# Point mutations in a nanobody against the ribonuclease P protein

The starting design was a 120-residue nanobody (VHH) modelled against the protein component of ribonuclease P from Thermotogota. It sat across a helix and the neighbouring strands and loops of the target, using all three CDRs and part of its framework. All structures and effects on binding described here were computed rather than measured, and they may be mistaken.

Target sequence: MKRFSLSKNERLRLTKDFERVFREGKMLQNEFFTVIFAKNNLGYSRLGIIVKKKFGKAHDRNKVKRWIREIFRHHKVNFKEGYDVLVIPRKTLSVEFHNVDFHRIKDSLIPLFEEMEKS

Starting nanobody: EVQLLESGGGEVQPGGSLRLSCAASGFPVSNHFMSWYRQAPGKQREWVSVILDDDVTVYAESVKGRFTISRDNAKNTLYLQMSSLRAEDTAVYYCARHAVVGGNRSEISWGQGTLVTVKP

This is the structural model for those sequences.
């Protein structure tokens, strides 16, 4: 199994999983992202991404999802616990999206994952 | 003192509509994460919808396309517009405020609830 892959079981898909994260989770926020997370008992972490249609065109919504998945799958090797994690791009990111690159997105998102790991 | 007061519940036929209101005091509903939850008889409280401080909205799959969360900052009021109601939507509906506390603590303030009954 590749160390940095993001398999189907590592994706949050079910309504009950989103509901649990909102019910039990903690919320972190910066300029570009809201991250909501809860510990799980699976031995691995799962990622959900919520991008509103108002974020931009389908191409842009798919691009930000791909970038978030890339960042998550490379950083998850550092997680000491299993987390269910929701990542939600904020309006400020949608306004700036055409002026930012992958590295700017990574530099914004990684500190939130690091704060999650301290909790 | 934070207070949340739900209203607008009642009886409705299947396929009908209701609008729930949550009057908030002690804090502005703007710039807060606000949500609706519901609890059917004999079941655990479940999340329905959330509106974030930048007006991003998220819905449980069971209500997506039928329910709309919104707020009126001038009236300091949260709303849930419910349409295409079904028997399984019968529940006590609760308004909730989520405090964003920098990742290590969260607090949820709850209203008293308003009953929605969808007739069989």
């Amino acid at each position: 199994m590749k160390r940095f892959s993001l398999s189907k079981n590592e994706r949050l898909r079910l309504t009950k999983d989103f509901e649990r994260v909102f019910r039990e989770g903690k919320m972190l926020q910066n300029e570009f992202f809201t991250v909501i997370f809860a510990k799980n008992n699976l031995g691995y972490s799962r990622l959900g991404i919520i991008v509103k249609k108002k974020f931009g065109k389908a191409h842009d919504r798919n691009k930000v999802k791909r970038w978030i998945r890339e960042i998550f799958r490379h950083h998850k090797v550092n997680f000491k616990e299993g987390y269910d994690v929701l990542v939600i791009p904020r309006k400020t990111l949608s306004v700036e999206f055409h002026n930012v690159d992958f590295h700017r997105i990574k530099d914004s998102l990684i500190p939130l994952f690091e704060e999650m790991e301290k909790s | 003192e934070v207070q949340l007061l739900e209203s607008g519940g009642g009886e409705v036929q299947p396929g009908g509509s209701l609008r729930l209101s949550c009057a908030a005091s002690g804090f502005p509903v703007s710039n807060h994460f606000m949500s609706w939850y519901r609890q059917a008889p004999g079941k655990q409280r479940e999340w329905v919808s959330v509106i974030l401080d930048d007006d991003v909205t998220v819905y449980a799959e069971s209500v997506k396309g039928r329910f709309t969360i919104s707020r009126d900052n001038a009236k300091n009021t949260l709303y849930l517009q419910m349409s295409s109601l079904r028997a399984e939507d019968t529940a006590v509906y609760y308004c909730a405020r989520h405090a964003v506390v920098g990742g290590n603590r969260s607090e949820i303030s709850w209203g008293q609830g308003t009953l929605v009954t969808v007739k069989p």

Residues are numbered sequentially along each chain, not by an antibody scheme. The nanobody's framework residue W47 lay against target E19 and F22. In CDR2, V50 and V58 also met F22, while L52 touched target I88 and V56 touched target K52. Nanobody D53 and D54 both formed salt bridges with target R90. F33 in CDR1, with H98 and V100 in CDR3, gathered around target M27.

Each variant was compared with the reference, meaning the best design up to that point. The starting design was the first reference.

## N104G

N104 in CDR3, which only grazed target K26 and E115, was replaced by glycine. The variant ranked about level with the reference and was not kept. G104 made faint contact with target M27 and L28, suggesting that the asparagine side chain had contributed little.

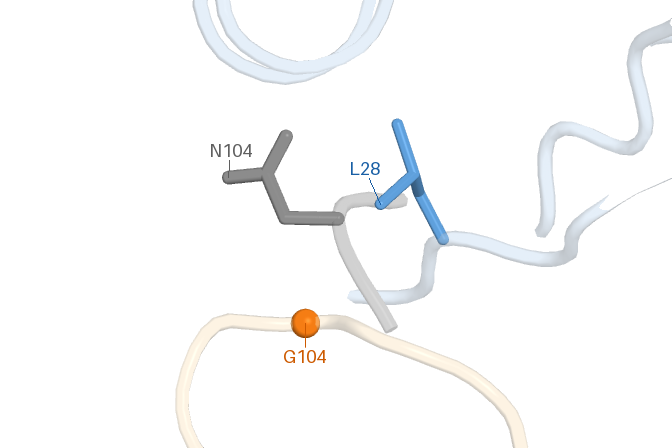
N104G near target L28, with the old binder laid onto the new pose; close-ups show the old side chain in gray, the new one in orange and target residues in blue. Only one of the repeated predictions is pictured each time, with dashes for its possible hydrogen bonds; the discussion ignores those that don't recur across predictions.

## S106K

S106 in CDR3 lightly brushed target G25 and K26, and this mutation made it a long, positively charged lysine. The score hardly moved, so serine stayed. K106 lay against target K26, where any benefit from added contact may have been offset by the like charges.

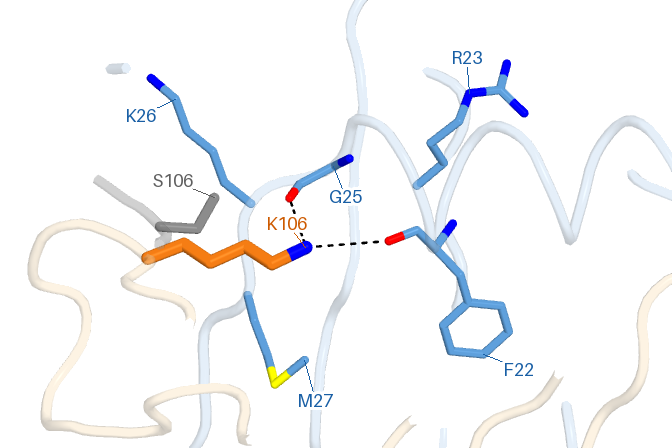
S106K with target F22, R23, G25, K26 and M27.

## G102E

Glutamate was introduced at G102, a CDR3 position with no consistent contact with the target. The variant scored about the same as the reference and was set aside. The pose shifted, but E102 found no lasting partner either, which probably explains why the added charge mattered so little.

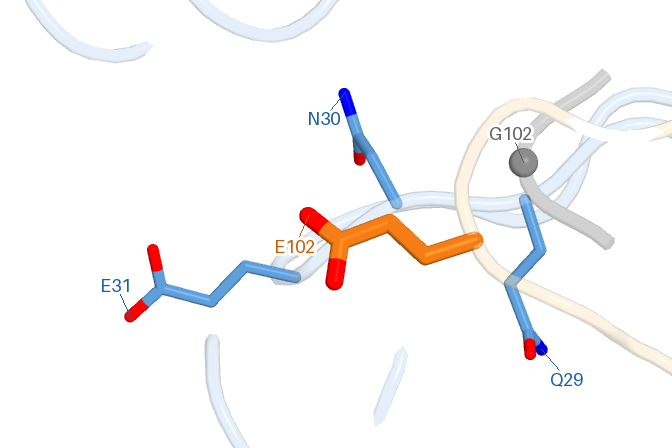
G102E with target Q29, N30 and E31, the old binder laid onto the new pose.

## S106L

Nanobody S106, with its faint contacts to target G25 and K26, was next changed to leucine. This variant was predicted to bind more tightly and became the reference.

L106 rested against target G25 and M27. Nearby, nanobody N104 gained contact with target K26 and a backbone-to-backbone hydrogen bond with M27, while framework W47 reached target T15. A medium-sized hydrophobic side chain plausibly suited the surface beside the methionine and helped settle CDR3 along the target strand.

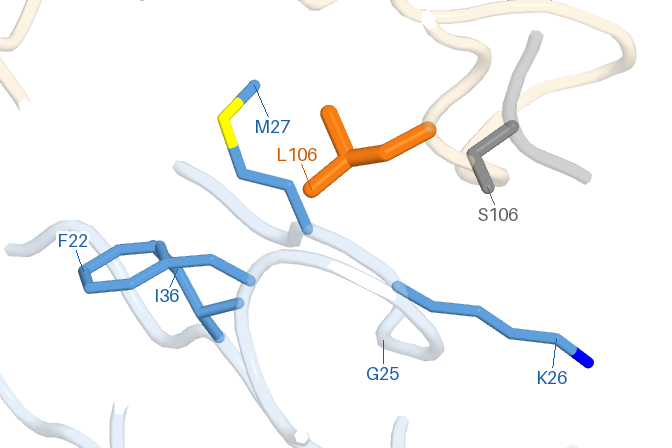
S106L with target F22, G25, K26, M27 and I36.

## V50F

V50 in CDR2, which lay against target F22, was enlarged to phenylalanine. Predicted binding was essentially unchanged, and valine was retained. F50 still met F22, but nanobody F33 lost its contact with target M27, and nanobody D53 lost its hydrogen bond to target Q29. The ring seemed to be accommodated at the price of small losses elsewhere.

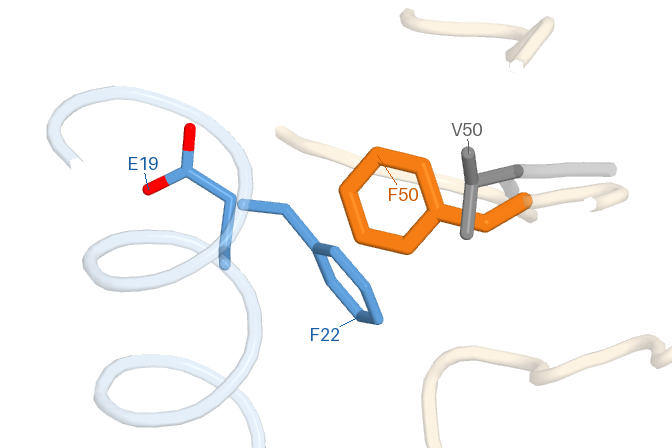
V50F with target E19 and F22.

## N104G again

Glycine was tried again at nanobody N104, which now touched target K26 and shared a backbone hydrogen bond with target M27. The variant ranked alongside the reference, which stayed in place. G104 gave up the K26 contact but kept the hydrogen bond, suggesting that the main chain supplied the useful interaction here.

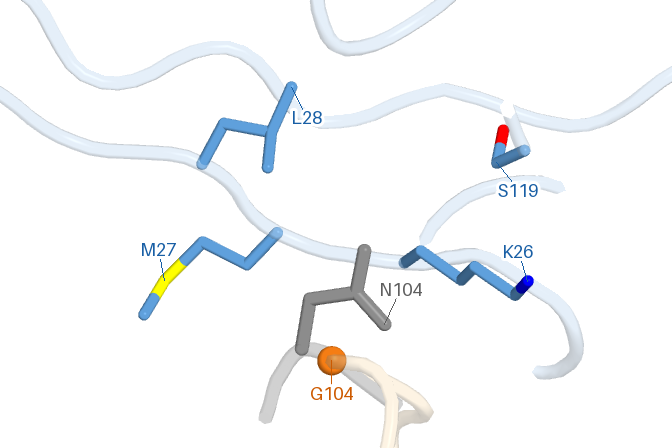
N104G with target K26, M27, L28 and S119.

## L52W

L52 in CDR2, in contact with target I88, was replaced by tryptophan. The variant scored far below the reference and was dropped. It could not be placed reliably on the target, so no new contacts could be assigned. The large indole ring may have exceeded the space available to leucine.

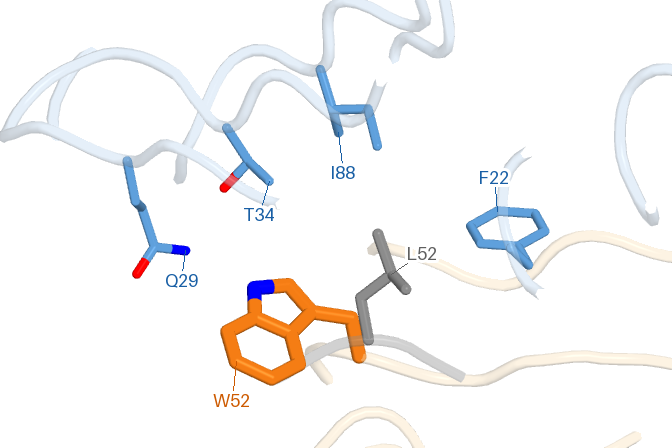
L52W laid onto the earlier design's pose, with target F22, Q29, T34 and I88.

## L106Y

Tyrosine took the place of nanobody L106, which rested on target G25 and M27. Predicted binding was much weaker, and leucine remained. The modelled arrangement of the complex was too uncertain to interpret. One possibility is that a rigid aromatic ring with a polar tip could not fit where the smaller aliphatic group had.

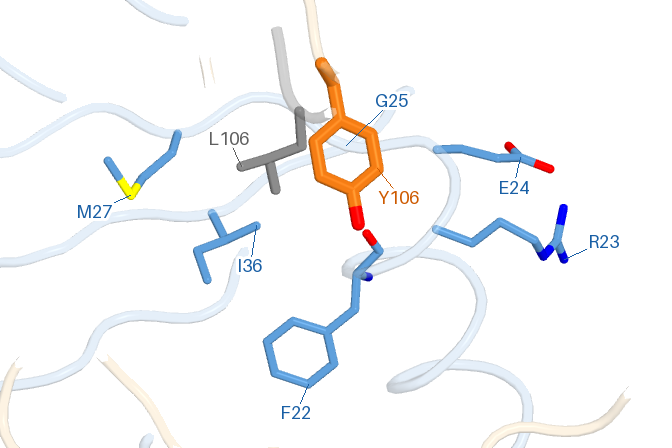
L106Y laid onto the earlier design's pose, with target F22, R23, E24, G25, M27 and I36.

## N104S

Nanobody N104, touching target K26 and bonded through its backbone to target M27, was shortened to serine. This variant was inferior by the score and was not carried forward. No dependable pose emerged, so contacts could not explain why serine was penalized when glycine was tolerated. The loop might need a backbone shape that asparagine and glycine adopt more readily than other residues.

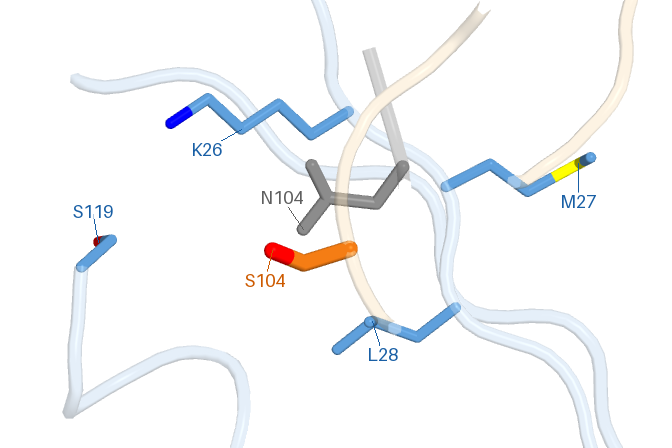
N104S with target K26, M27, L28 and S119.

## D53L

D53 in CDR2, which hydrogen-bonded to target Q29 in the reference, was changed to leucine, a similarly branched but nonpolar residue. The variant ranked far higher and became the new reference, carrying both S106L and D53L.

L53 only skimmed Q29. Nanobody L52 and N104 lost their respective contacts with target I88 and K26, and a backbone hydrogen bond between nanobody E61 and target T15 disappeared. These changes did not account for the gain. Aspartate is costly to shield from water, so removing its charge beside a largely hydrophobic patch may have been worth more than the lost bonds.

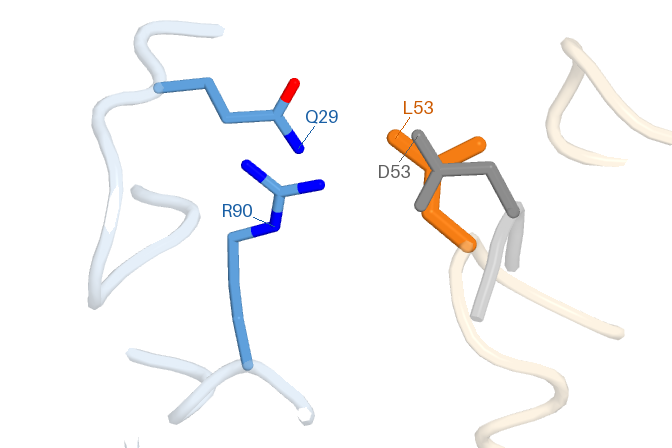
D53L with target Q29 and R90.

## D54E

D54 in CDR2 formed a salt bridge with target R90, a backbone hydrogen bond to target K52 and a hydrogen bond to the backbone of target K91. Mutation to glutamate kept the charge and added one methylene group. The variant scored above the reference and replaced it, adding D54E to the two retained mutations.

E54 preserved all of those interactions and also lay along R90, although nanobody V100 lost contact with target M27. The longer side chain probably let the acid engage this basic patch while burying more surface against the arginine.

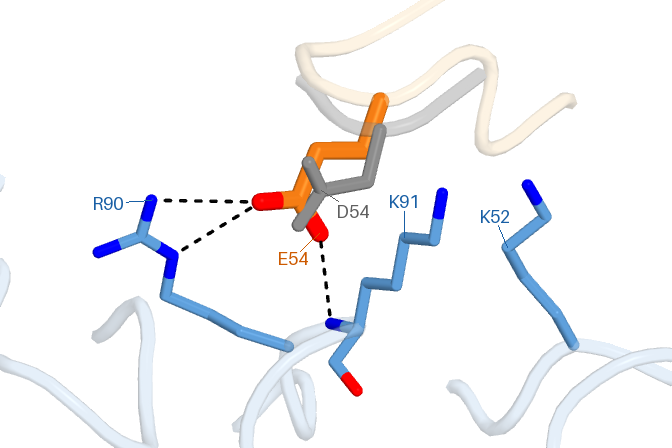
D54E with target K52, R90 and K91.

## N104G a third time

In the updated reference, nanobody N104 again touched target K26 and held its backbone bond to target M27. Replacing it with glycine made no appreciable difference to the ranking, so asparagine stayed. As before, the K26 contact disappeared and the M27 bond survived, consistent with the side-chain contact being dispensable.

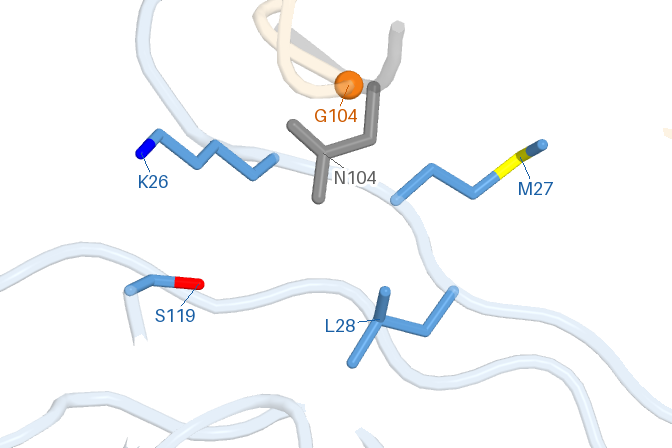
N104G with target K26, M27, L28 and S119.

## L106W

Nanobody L106, which now both touched target G25 and shared a backbone hydrogen bond with it, was enlarged to tryptophan. The variant was predicted to bind far more weakly and was discarded.

W106 spread over target E24, G25 and K26 and hydrogen-bonded to the G25 backbone, and nanobody W47 gained contact with target F22. However, the backbone bond between nanobody N104 and target M27 was lost. The bulky ring likely displaced CDR3 from its pairing with the strand, a cost that the extra contacts did not repay.

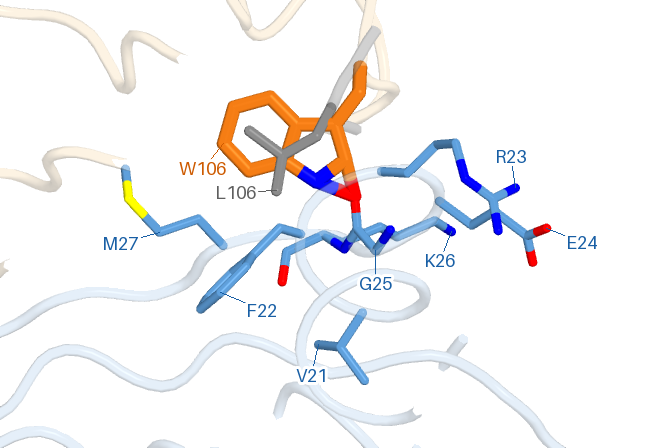
L106W with target V21, F22, R23, E24, G25, K26 and M27.

## L52H

Histidine replaced nanobody L52, which in this reference lay against target F22. By the score the variant was far inferior, and leucine was kept.

H52 contacted target I88 instead. Nanobody V58 moved from target F22 to target I50, nanobody L53 lost contact with target M27, and nanobody N104 gained contact with target L28. Together with the tryptophan result, this suggested that a rigid ring bearing a polar nitrogen fitted this hydrophobic patch less well than leucine.

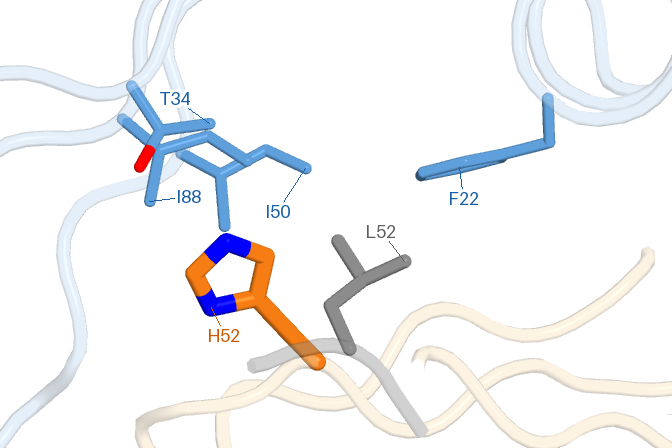
L52H with target F22, T34, I50 and I88.

## L106Q

Nanobody L106, with its contact and backbone bond to target G25, was changed to glutamine, which is similar in size but polar. The variant ranked lower, leaving the reference unchanged.

Q106 made no persistent contact with the target, and the backbone bond from nanobody N104 to target M27 was again lost. Nanobody W47, V58 and H98 gained contacts with target F22, I50 and R23, respectively. Holding CDR3 in place therefore appeared to depend on hydrophobic character at position 106 as well as suitable size.

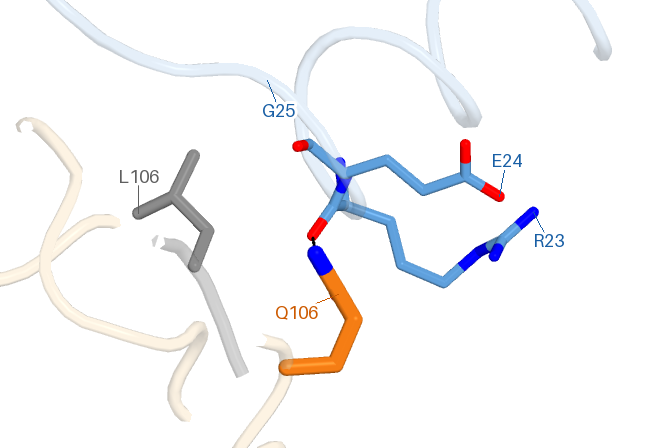
L106Q with target R23, E24 and G25, the old binder laid onto the new pose.

## N104E

Glutamate was substituted for nanobody N104, which touched target K26 and paired with the backbone of target M27. The variant scored far below the reference and was not retained.

E104 made only glancing contact with K26, formed no salt bridge with it and lost the M27 bond, while nanobody W47 gained contact with target F22. Like serine, glutamate may have disfavoured a loop shape open to asparagine and glycine, and the nearby positive charge apparently offered little compensation.

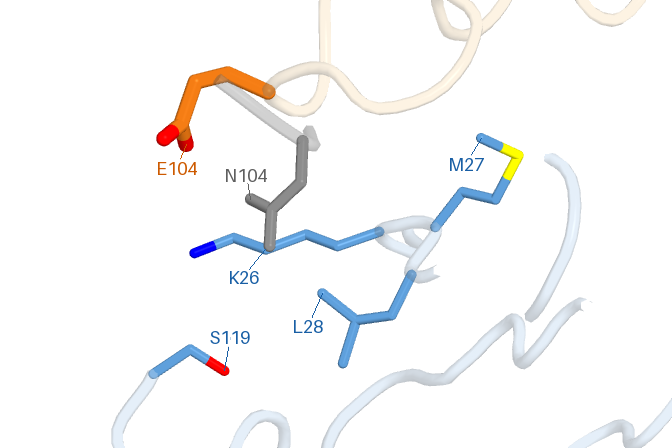
N104E with target K26, M27, L28 and S119.

## The final design and what the target favours

The best design overall carried D53L, D54E and S106L. It ranked far above the starting design, and its interface was predicted with confidence.

Final nanobody: EVQLLESGGGEVQPGGSLRLSCAASGFPVSNHFMSWYRQAPGKQREWVSVILLEDVTVYAESVKGRFTISRDNAKNTLYLQMSSLRAEDTAVYYCARHAVVGGNRLEISWGQGTLVTVKP

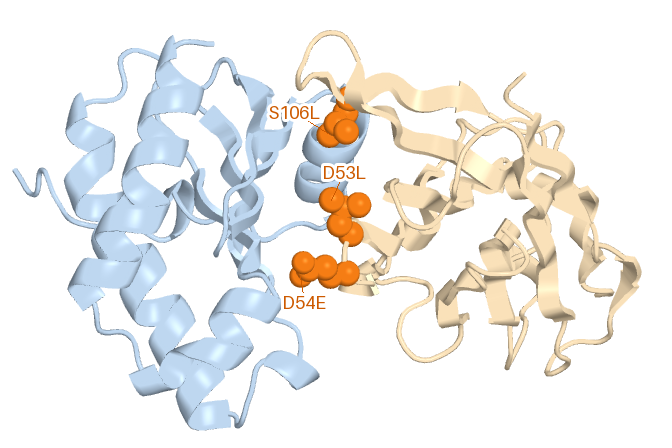
The whole final complex, with the target in pale blue, the nanobody in pale orange and the side chains that differ from the start as orange spheres.

The predictions favoured a binder that covered the hydrophobic surface around target F22 and M27. Nanobody V50, L52, V58 and H98 surrounded F22, while nanobody F33 and L53 met M27. Leucine was strongly preferred to aspartate at binder position 53, and to histidine or tryptophan at position 52. Position 50 accepted phenylalanine without benefit.

Around this patch, the predictions favoured specific polar pairings. An acid at binder position 54 engaged target R90 and the K91 backbone, with glutamate ranking above aspartate. Framework Y37 hydrogen-bonded to target E19, and W47 lay against target T15 and E19, although neither framework position was varied.

Along the target strand, the favoured CDR3 made backbone hydrogen bonds from position 104 to target M27 and from position 106 to target G25. Among the residues tried, this called for asparagine or glycine at 104 and leucine at 106. The predictions argued against serine or glutamate at 104, polar or bulky aromatic side chains at 106, and added contact that came at the expense of the backbone pairing.